User: The target is a bacterial type II toxin-antitoxin system VapC family toxin.

Target sequence: MMLFDTCALLWVTLDPDSLTEEERNIALSDFEAGEAAVSSISFWEVGAKIKKNRIDIGMPLEEYIHKIHLFGGFEIIPVDEMIWMENIRLNWDHRDPADRTIVATAGLRGIPILTKDMTIRAYYPNQGWL

Starting nanobody, numbered sequentially along the chain: EVQLQASGGGLVQPGGSLRLSCAASGITFSKFLTSWYRQAPGKQREVVATIFAVGPTAYQDSVEGRFTISRDMAKNTVYLQMNSLKPEDTAVYFCNAVRESRGGLDYWGQGTQVTVSS

The two are predicted to dock like this:
């Protein structure tokens, strides 16, 4: 099981040109095995970016979330108080709450993060892409 | 110019089958999230089947096991194979392709009528 960061989720569902063939194959393997996960905070990030006109996903956010639910191979992990406590405890100078939540979620689950974000990769060495 | 051309609708008896086709020009389906939607009279348009850009598929519960979405990259065409058709499947069916890139891309085919009746 791997936790997809927000960009990885968007790339595999809506814009695979940002991935190499090998990166797509790694992500697809987890989809097909039902071993893909995403934090619910990634949907907040997508919504915030749409509201600020920084991205356009070609559909309302609620419809995108519905398609992810229909797939059933993505586990959507809610952000609970245990994840917030772990977020706060991270010995990490990075202040982005969404990145900290994603790292905290992956850490508590003991799973890799699928990301190209070099700040996350430097802090959280258990990674899905090489 | 981008065009999605949906076809294959018709009248069929309950338990019958149809195959819808959506041929594209101006885009390559492998780069898009592609869906079939349907709209019955007096109802909102609803997603029936989706194929994500990297290949995985998803289905509305009411059609899972009966409908199959697929794509043929050589023909740049997306299909909806509809088996074991029921009267409640009666609707206008639309193909859709979306991609997150440069202001969002959202393309629709014209509808094709599917009618399931005795």
């Amino acid at each position: 099981m791997m936790l997809f960061d927000t960009c990885a989720l968007l790339w595999v569902t809506l814009d695979p040109d940002s991935l190499t063939e090998e990166e797509r194959n790694i992500a697809l393997s987890d989809f097909e095995a039902g071993e893909a996960a995403v934090s619910s905070i990634s949907f907040w990030e997508v919504g915030a970016k749409i509201k600020k006109n920084r991205i356009d996903i070609g559909m309302p956010l609620e419809e995108y979330i519905h398609k992810i639910h229909l797939f059933g191979g993505f586990e959507i992990i809610p952000v609970d108080e245990m994840i917030w406590m772990e977020n706060i405890r991270l010995n990490w100078d990075h202040r982005d709450p969404a990145d900290r939540t994603i790292v905290a979620t992956a850490g508590l689950r003991g799973i890799p993060i699928l990301t190209k974000d070099m700040t996350i990769r430097a802090y959280y060495p258990n990674q899905g892409w090489l | 110019e981008v065009q999605l051309q949906a076809s294959g609708g018709g009248l069929v008896q309950p338990g019958g089958s149809l195959r819808l086709s959506c041929a594209a020009s101006g885009i390559t389906f492998s780069k898009f999230l592609t869906s079939w939607y349907r709209q019955a009279p007096g109802k909102q348009r609803e997603v029936v089947a989706t194929i994500f850009a990297v290949g995985p598929t998803a289905y509305q519960d009411s059609v899972e096991g009966r409908f199959t979405i697929s794509r043929d990259m050589a023909k740049n065409t997306v299909y909806l194979q509809m088996n074991s058709l029921k009267p409640e499947d009666t609707a206008v069916y639309f193909c859709n392709a979306v991609r997150e890139s440069r202001g969002g891309l959202d393309y629709w085919g014209q509808g094709t009528q599917v009618t399931v009746s005795s």

Model: All structures and outcomes here come from computation, not from laboratory measurement.

User: What does F52→N/V98→I do to the nanobody in the first round?

Model: It ranks far lower than the starting design, which remains the reference. In CDR2, F52 lies against the target's helical residues T13, K67, I68 and F71, while V98 in CDR3 touches the target's M59. The variant has no reliable placement. A small, polar asparagine probably cannot replace the ring's packing, though the isoleucine may also contribute.

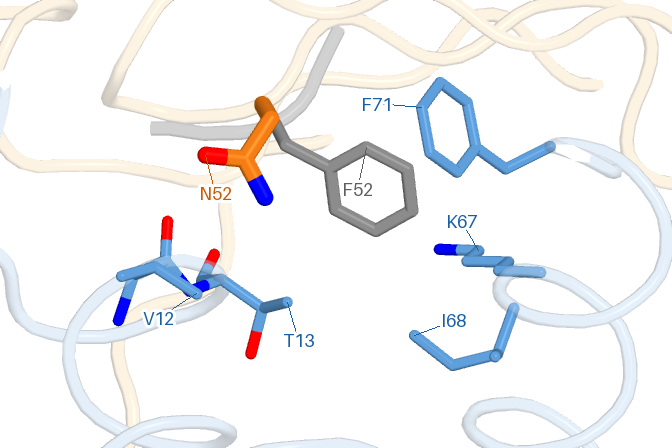
F52→N overlaid on the earlier pose near V12, T13, K67, I68 and F71, with the old side chain gray, the new one orange and the target's residues blue. Only one of the repeated predictions is pictured each time, with dashes for its possible hydrogen bonds; the text follows the consensus of the predictions, so the two can differ.

User: What about S35→V/Y59→D?

Model: This is expected to be a much weaker binder. In the reference, S35 of CDR1 hydrogen-bonds to the target's K67, and Y59 of CDR2 only grazes the target's L70. Valine has no hydroxyl for that bond, and aspartate swaps a ring for a charge. Either could explain why the model finds no dependable pose.

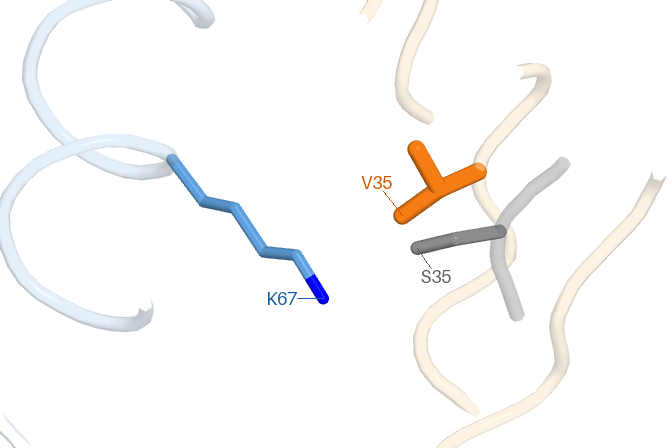
S35→V beside the target's K67.

User: And S35→G alone?

Model: It also ranks far lower, with no trustworthy binding arrangement. Glycine adds no bulk, so crowding is an unlikely cause. Losing the hydroxyl that meets the target's K67 is a plausible one, as is a more flexible backbone.

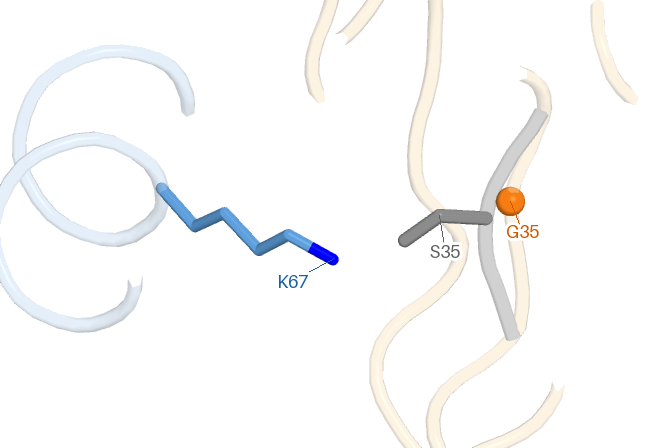
S35→G with the target's K67.

User: How does F52→K/Y59→T fare?

Model: A much weaker binder is predicted, and its position on the target is uncertain. Lysine replaces the ring that packs against the target's I68 and F71 and would bring a positive charge near the target's K67. That seems more disruptive than changing the peripheral Y59, but this round cannot separate the two.

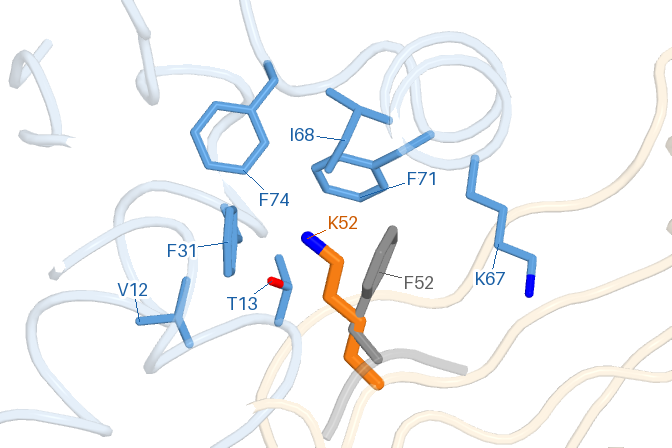
F52→K overlaid on the earlier pose, near the target's T13, K67, I68 and F71.

User: What happens with E100→S in CDR3?

Model: The design ranks higher and becomes the reference. E100 makes a backbone-to-backbone hydrogen bond with the target's L14 and packs against L14, I55 and I57, but its negative charge sits close to the target's D15. Serine keeps the bond and the L14 and I57 contacts, giving up I55. Relief of charge repulsion probably outweighs that lost packing.

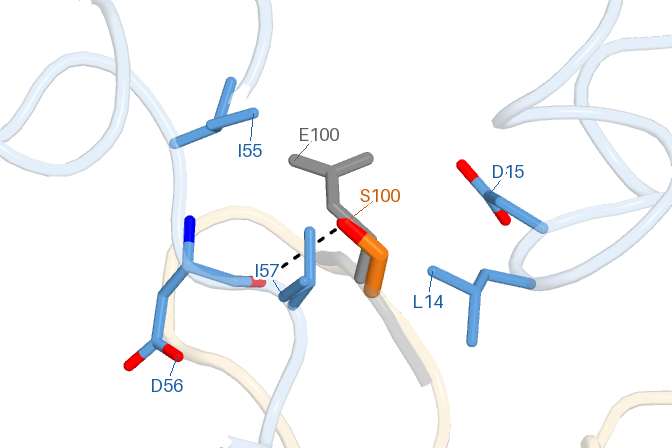
E100→S among the target's L14, D15, I55 and I57.

User: Building on that, what about S100→P/G104→A?

Model: The pair is expected to bind more weakly, so S100 stays. Proline, which has no backbone NH, still touches the target's L14 but loses the hydrogen bond to it and the contact with I57. Where G104 only brushed the target's D56, alanine packs against it and forms a backbone hydrogen bond. Elsewhere, the binder's K31 and D106 stop packing against the target's D17 and G58, respectively. A stiffer CDR3 may fit less well, though neither substitution is tested alone.

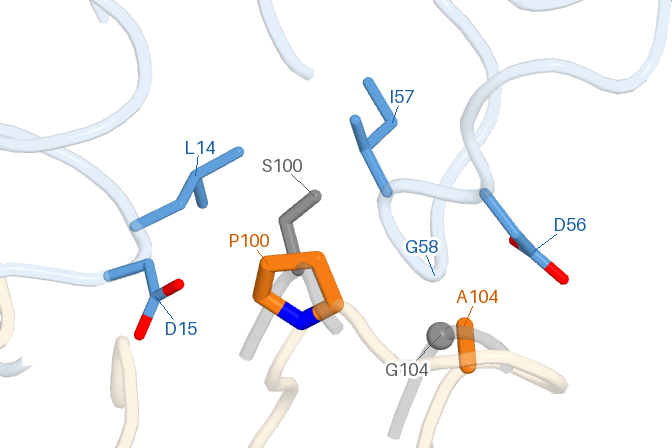
S100→P/G104→A near the target's L14, D56, I57 and G58.

User: What is the result of A58→I/V98→R?

Model: It ranks far below the reference and cannot be placed with confidence. The binder's A58, in CDR2, fits against the target's L70 and F71, and V98 against the target's G58 and M59. Isoleucine may be too large for the first spot, and arginine too long and charged for the second.

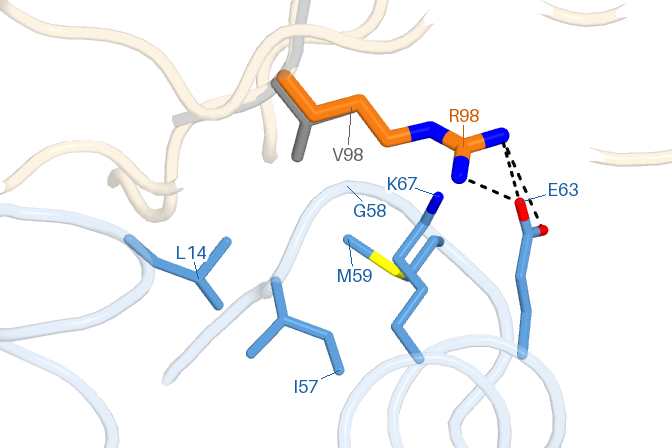
V98→R near the target's G58, M59, E63 and K67.

User: And F29→L/P56→M?

Model: A stronger binder is expected, and both substitutions carry forward. Position 29 in CDR1 makes no stable contact with the target before or after. In CDR2, P56 touches the target's L28, F31 and F71, whereas methionine here touches F31 and F71. The binder's A53 gains the target's L14, and V54 loses the target's F31. Flexible, nonpolar methionine may suit those aromatic rings, but the contacts do not clearly explain the gain, and L29 could act indirectly.

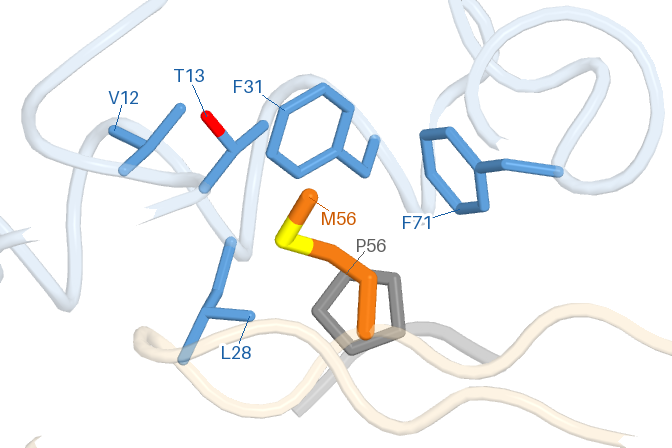
P56→M beside the target's L28, F31 and F71.

User: Does D106→N make a difference?

Model: The ranking is essentially unchanged, so the reference keeps D106. This CDR3 residue rests against G58 in a target loop. Asparagine preserves that contact and adds a hydrogen bond to the G58 backbone. The bond brings no evident benefit, perhaps because water can satisfy the same groups.

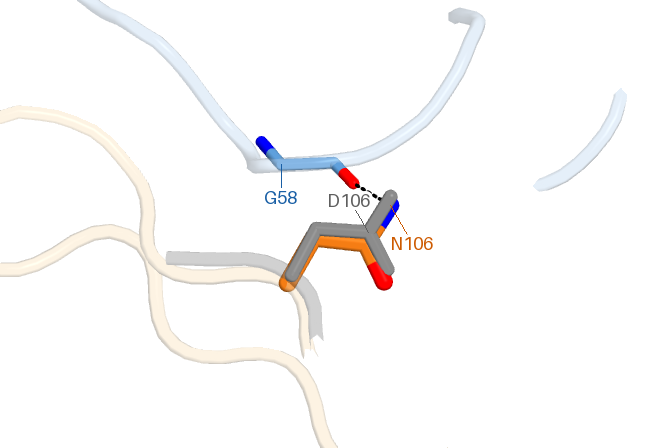
D106→N next to the target's G58.

User: What about F52→L/A58→N?

Model: Predicted binding is far weaker, with no credible pose. Both positions pack against the target's F71, with F52 also reaching T13, K67 and I68, and A58 reaching L70. Leucine stays hydrophobic but lacks the broad, flat ring, while asparagine puts a polar group against a nonpolar surface. Every F52 replacement so far has a partner substitution, so the need for phenylalanine remains an inference.

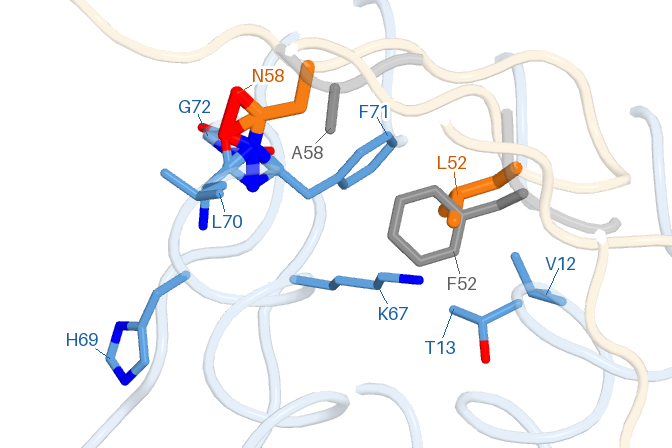
F52→L/A58→N near the target's T13, K67, L70 and F71.

User: How does V54→A in CDR2 compare?

Model: It ranks about level with the reference and is not kept. Valine makes a backbone-to-backbone hydrogen bond with the target's V12 and packs against V12, R24 and L28. Alanine retains only the interactions with V12, and the binder's S100 also loses its bond to the target's L14 and its contact with I57. These losses cost surprisingly little, suggesting that neither valine's extra reach nor that S100 bond is decisive.

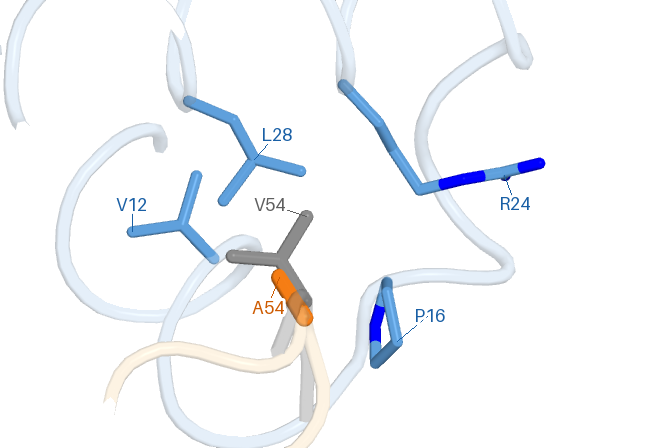
V54→A with the target's V12, P16, R24 and L28.

User: And L33→V in CDR1?

Model: That one is expected to be a weaker binder, so L33 stays. Both side chains touch the target's L14, but the surroundings shift. The binder's V54 and M56 gain contacts with the target's P16 and T13, respectively. Meanwhile, its K31 stops packing on D17, its framework V47 leaves K67, and its R99 loses a salt bridge to D15. The shorter valine may seat the nanobody less favorably.

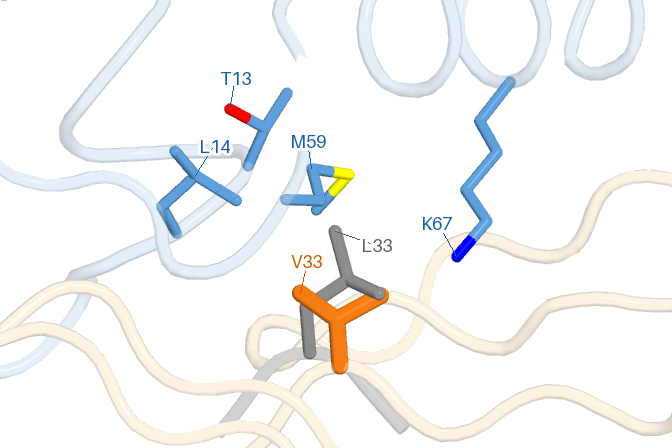
L33→V near the target's T13, L14, M59 and K67.

User: What does S35→I do?

Model: The design ranks far lower and has no convincing pose. Isoleucine cannot make serine's hydrogen bond to the target's K67. Glycine, valine and isoleucine differ in size, yet all lack a hydroxyl and all accompany a steep drop, which points to that polar interaction as the likely requirement.

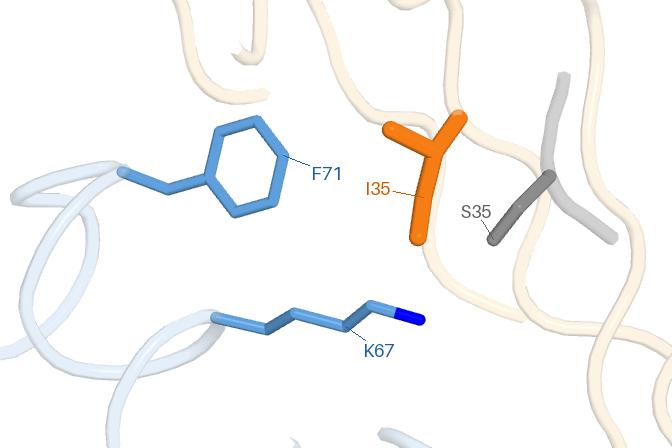
S35→I beside the target's K67 and F71.

User: What about L33→Y/G103→E?

Model: Expected binding falls sharply, and the model cannot settle on a placement. Tyrosine may be too bulky where L33 meets the target's L14. G103, in CDR3, only skims the target's D56, and glutamate would bring a like charge toward it. The effect could come from either or both.

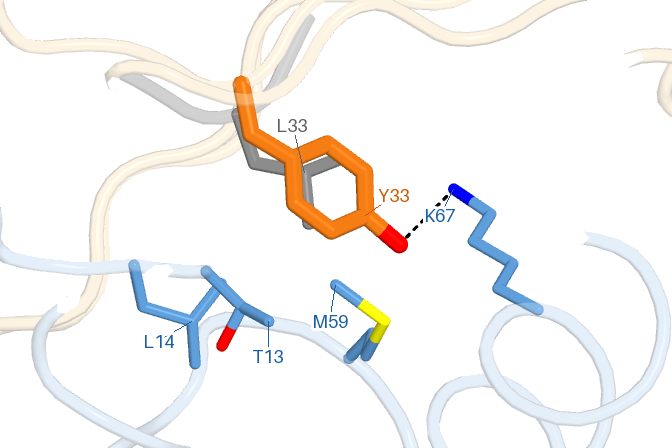
L33→Y near the target's T13, L14, M59 and K67.

User: How about T57→S/D106→V?

Model: The two leave the ranking much as it is, and neither is adopted. At position 57 in CDR2, threonine and serine alike hardly touch the target's F71. V106 rests against the target's G58 as aspartate does, while the binder's V47 loses contact with the target's K67. Position 106 seems to accept charged, polar or nonpolar side chains.

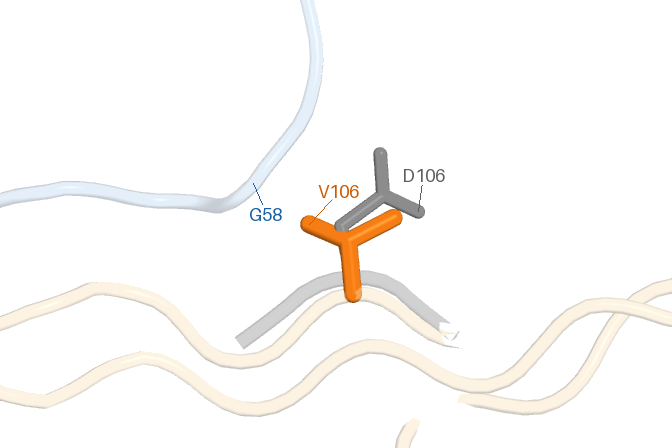
D106→V against the target's G58.

User: And K31→H in CDR1?

Model: Binding is predicted to be about the same, so K31 remains. Lysine packs against the target's D17 and forms a salt bridge with it. Histidine keeps the packing and makes a hydrogen bond instead, so a polar partner appears sufficient without a full positive charge.

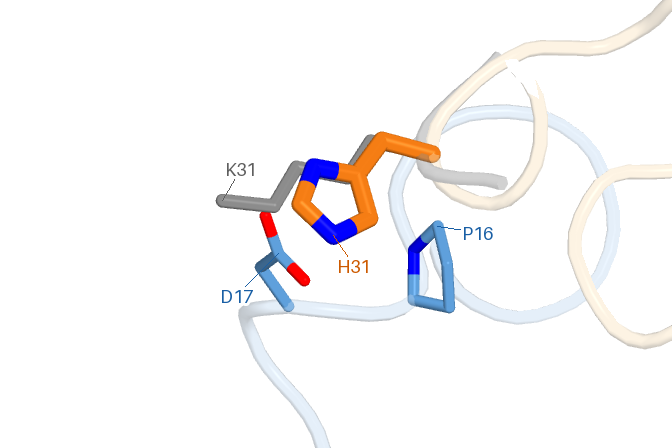
K31→H beside the target's P16 and D17.

User: What comes of G103→K/G104→K?

Model: This variant ranks higher and becomes the reference. Both glycines make only glancing contact with the target's D56. K103 stays marginal, but K104 packs against D56, and the binder's S101 gains a backbone-to-backbone hydrogen bond with it. V98 loses the target's M59. Positive charge near the aspartate, or a better-positioned CDR3, may explain the gain. No salt bridge to D56 appears, and neither lysine can take sole credit.

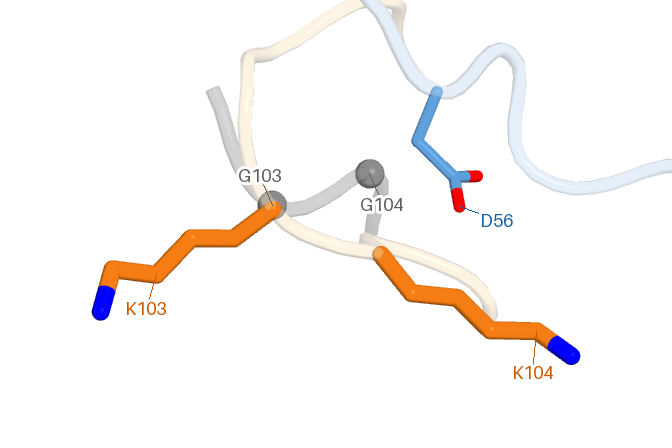
G103→K/G104→K near the target's D56.

User: Which design is best overall?

Model: The one carrying F29→L/P56→M/E100→S/G103→K/G104→K. It ranks far higher than the starting nanobody, and its interface is predicted with confidence.

Final sequence: EVQLQASGGGLVQPGGSLRLSCAASGITLSKFLTSWYRQAPGKQREVVATIFAVGMTAYQDSVEGRFTISRDMAKNTVYLQMNSLKPEDTAVYFCNAVRSSRKKLDYWGQGTQVTVSS

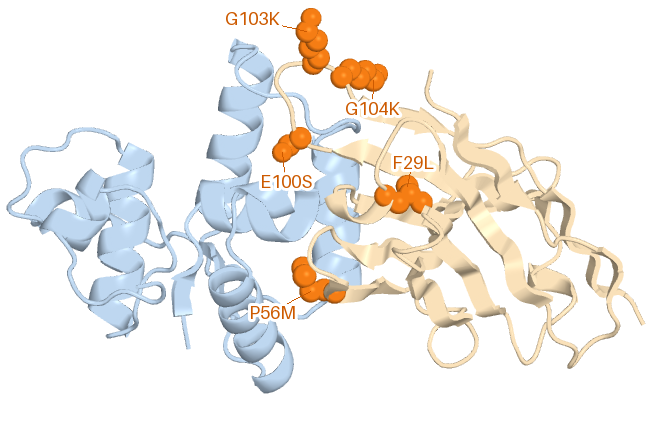
The whole final complex, with the target pale blue, the binder pale orange and the side chains that differ from the start as orange spheres.

User: So what does this target want from a binder?

Model: The predictions favor nonpolar CDR2 side chains against the target's helices: aromatic F52 on T13, K67, I68 and F71, small A58 on L70 and F71, and M56 on L28, F31 and F71. These preferences come from paired substitutions, so they are less certain individually. Support is more direct for the binder's S35, whose hydroxyl meets the target's K67, and for a leucine-sized side chain at 33 against the target's L14. Framework Y37 also hydrogen-bonds to the target's E63 and K67, though it is never varied.

Around the target's acidic D15, D17 and D56, the predictions favor neutral or positive partners: lysine or histidine at 31, the salt-bridging but unvaried R99, serine at 100, and lysines together at 103 and 104. Backbone hydrogen bonds from the binder's 53, 54, 100 and 101 complete the modelled fit, while the side chains at 54, 57 and 106 tolerate the changes tried.

The predictions argue against removing the hydroxyl at 35, shortening L33 or placing glutamate at 100. More tentatively, they disfavor losing the ring at 52, adding bulk at 33, 58 or 98, proline at 100 and negative charge at 103.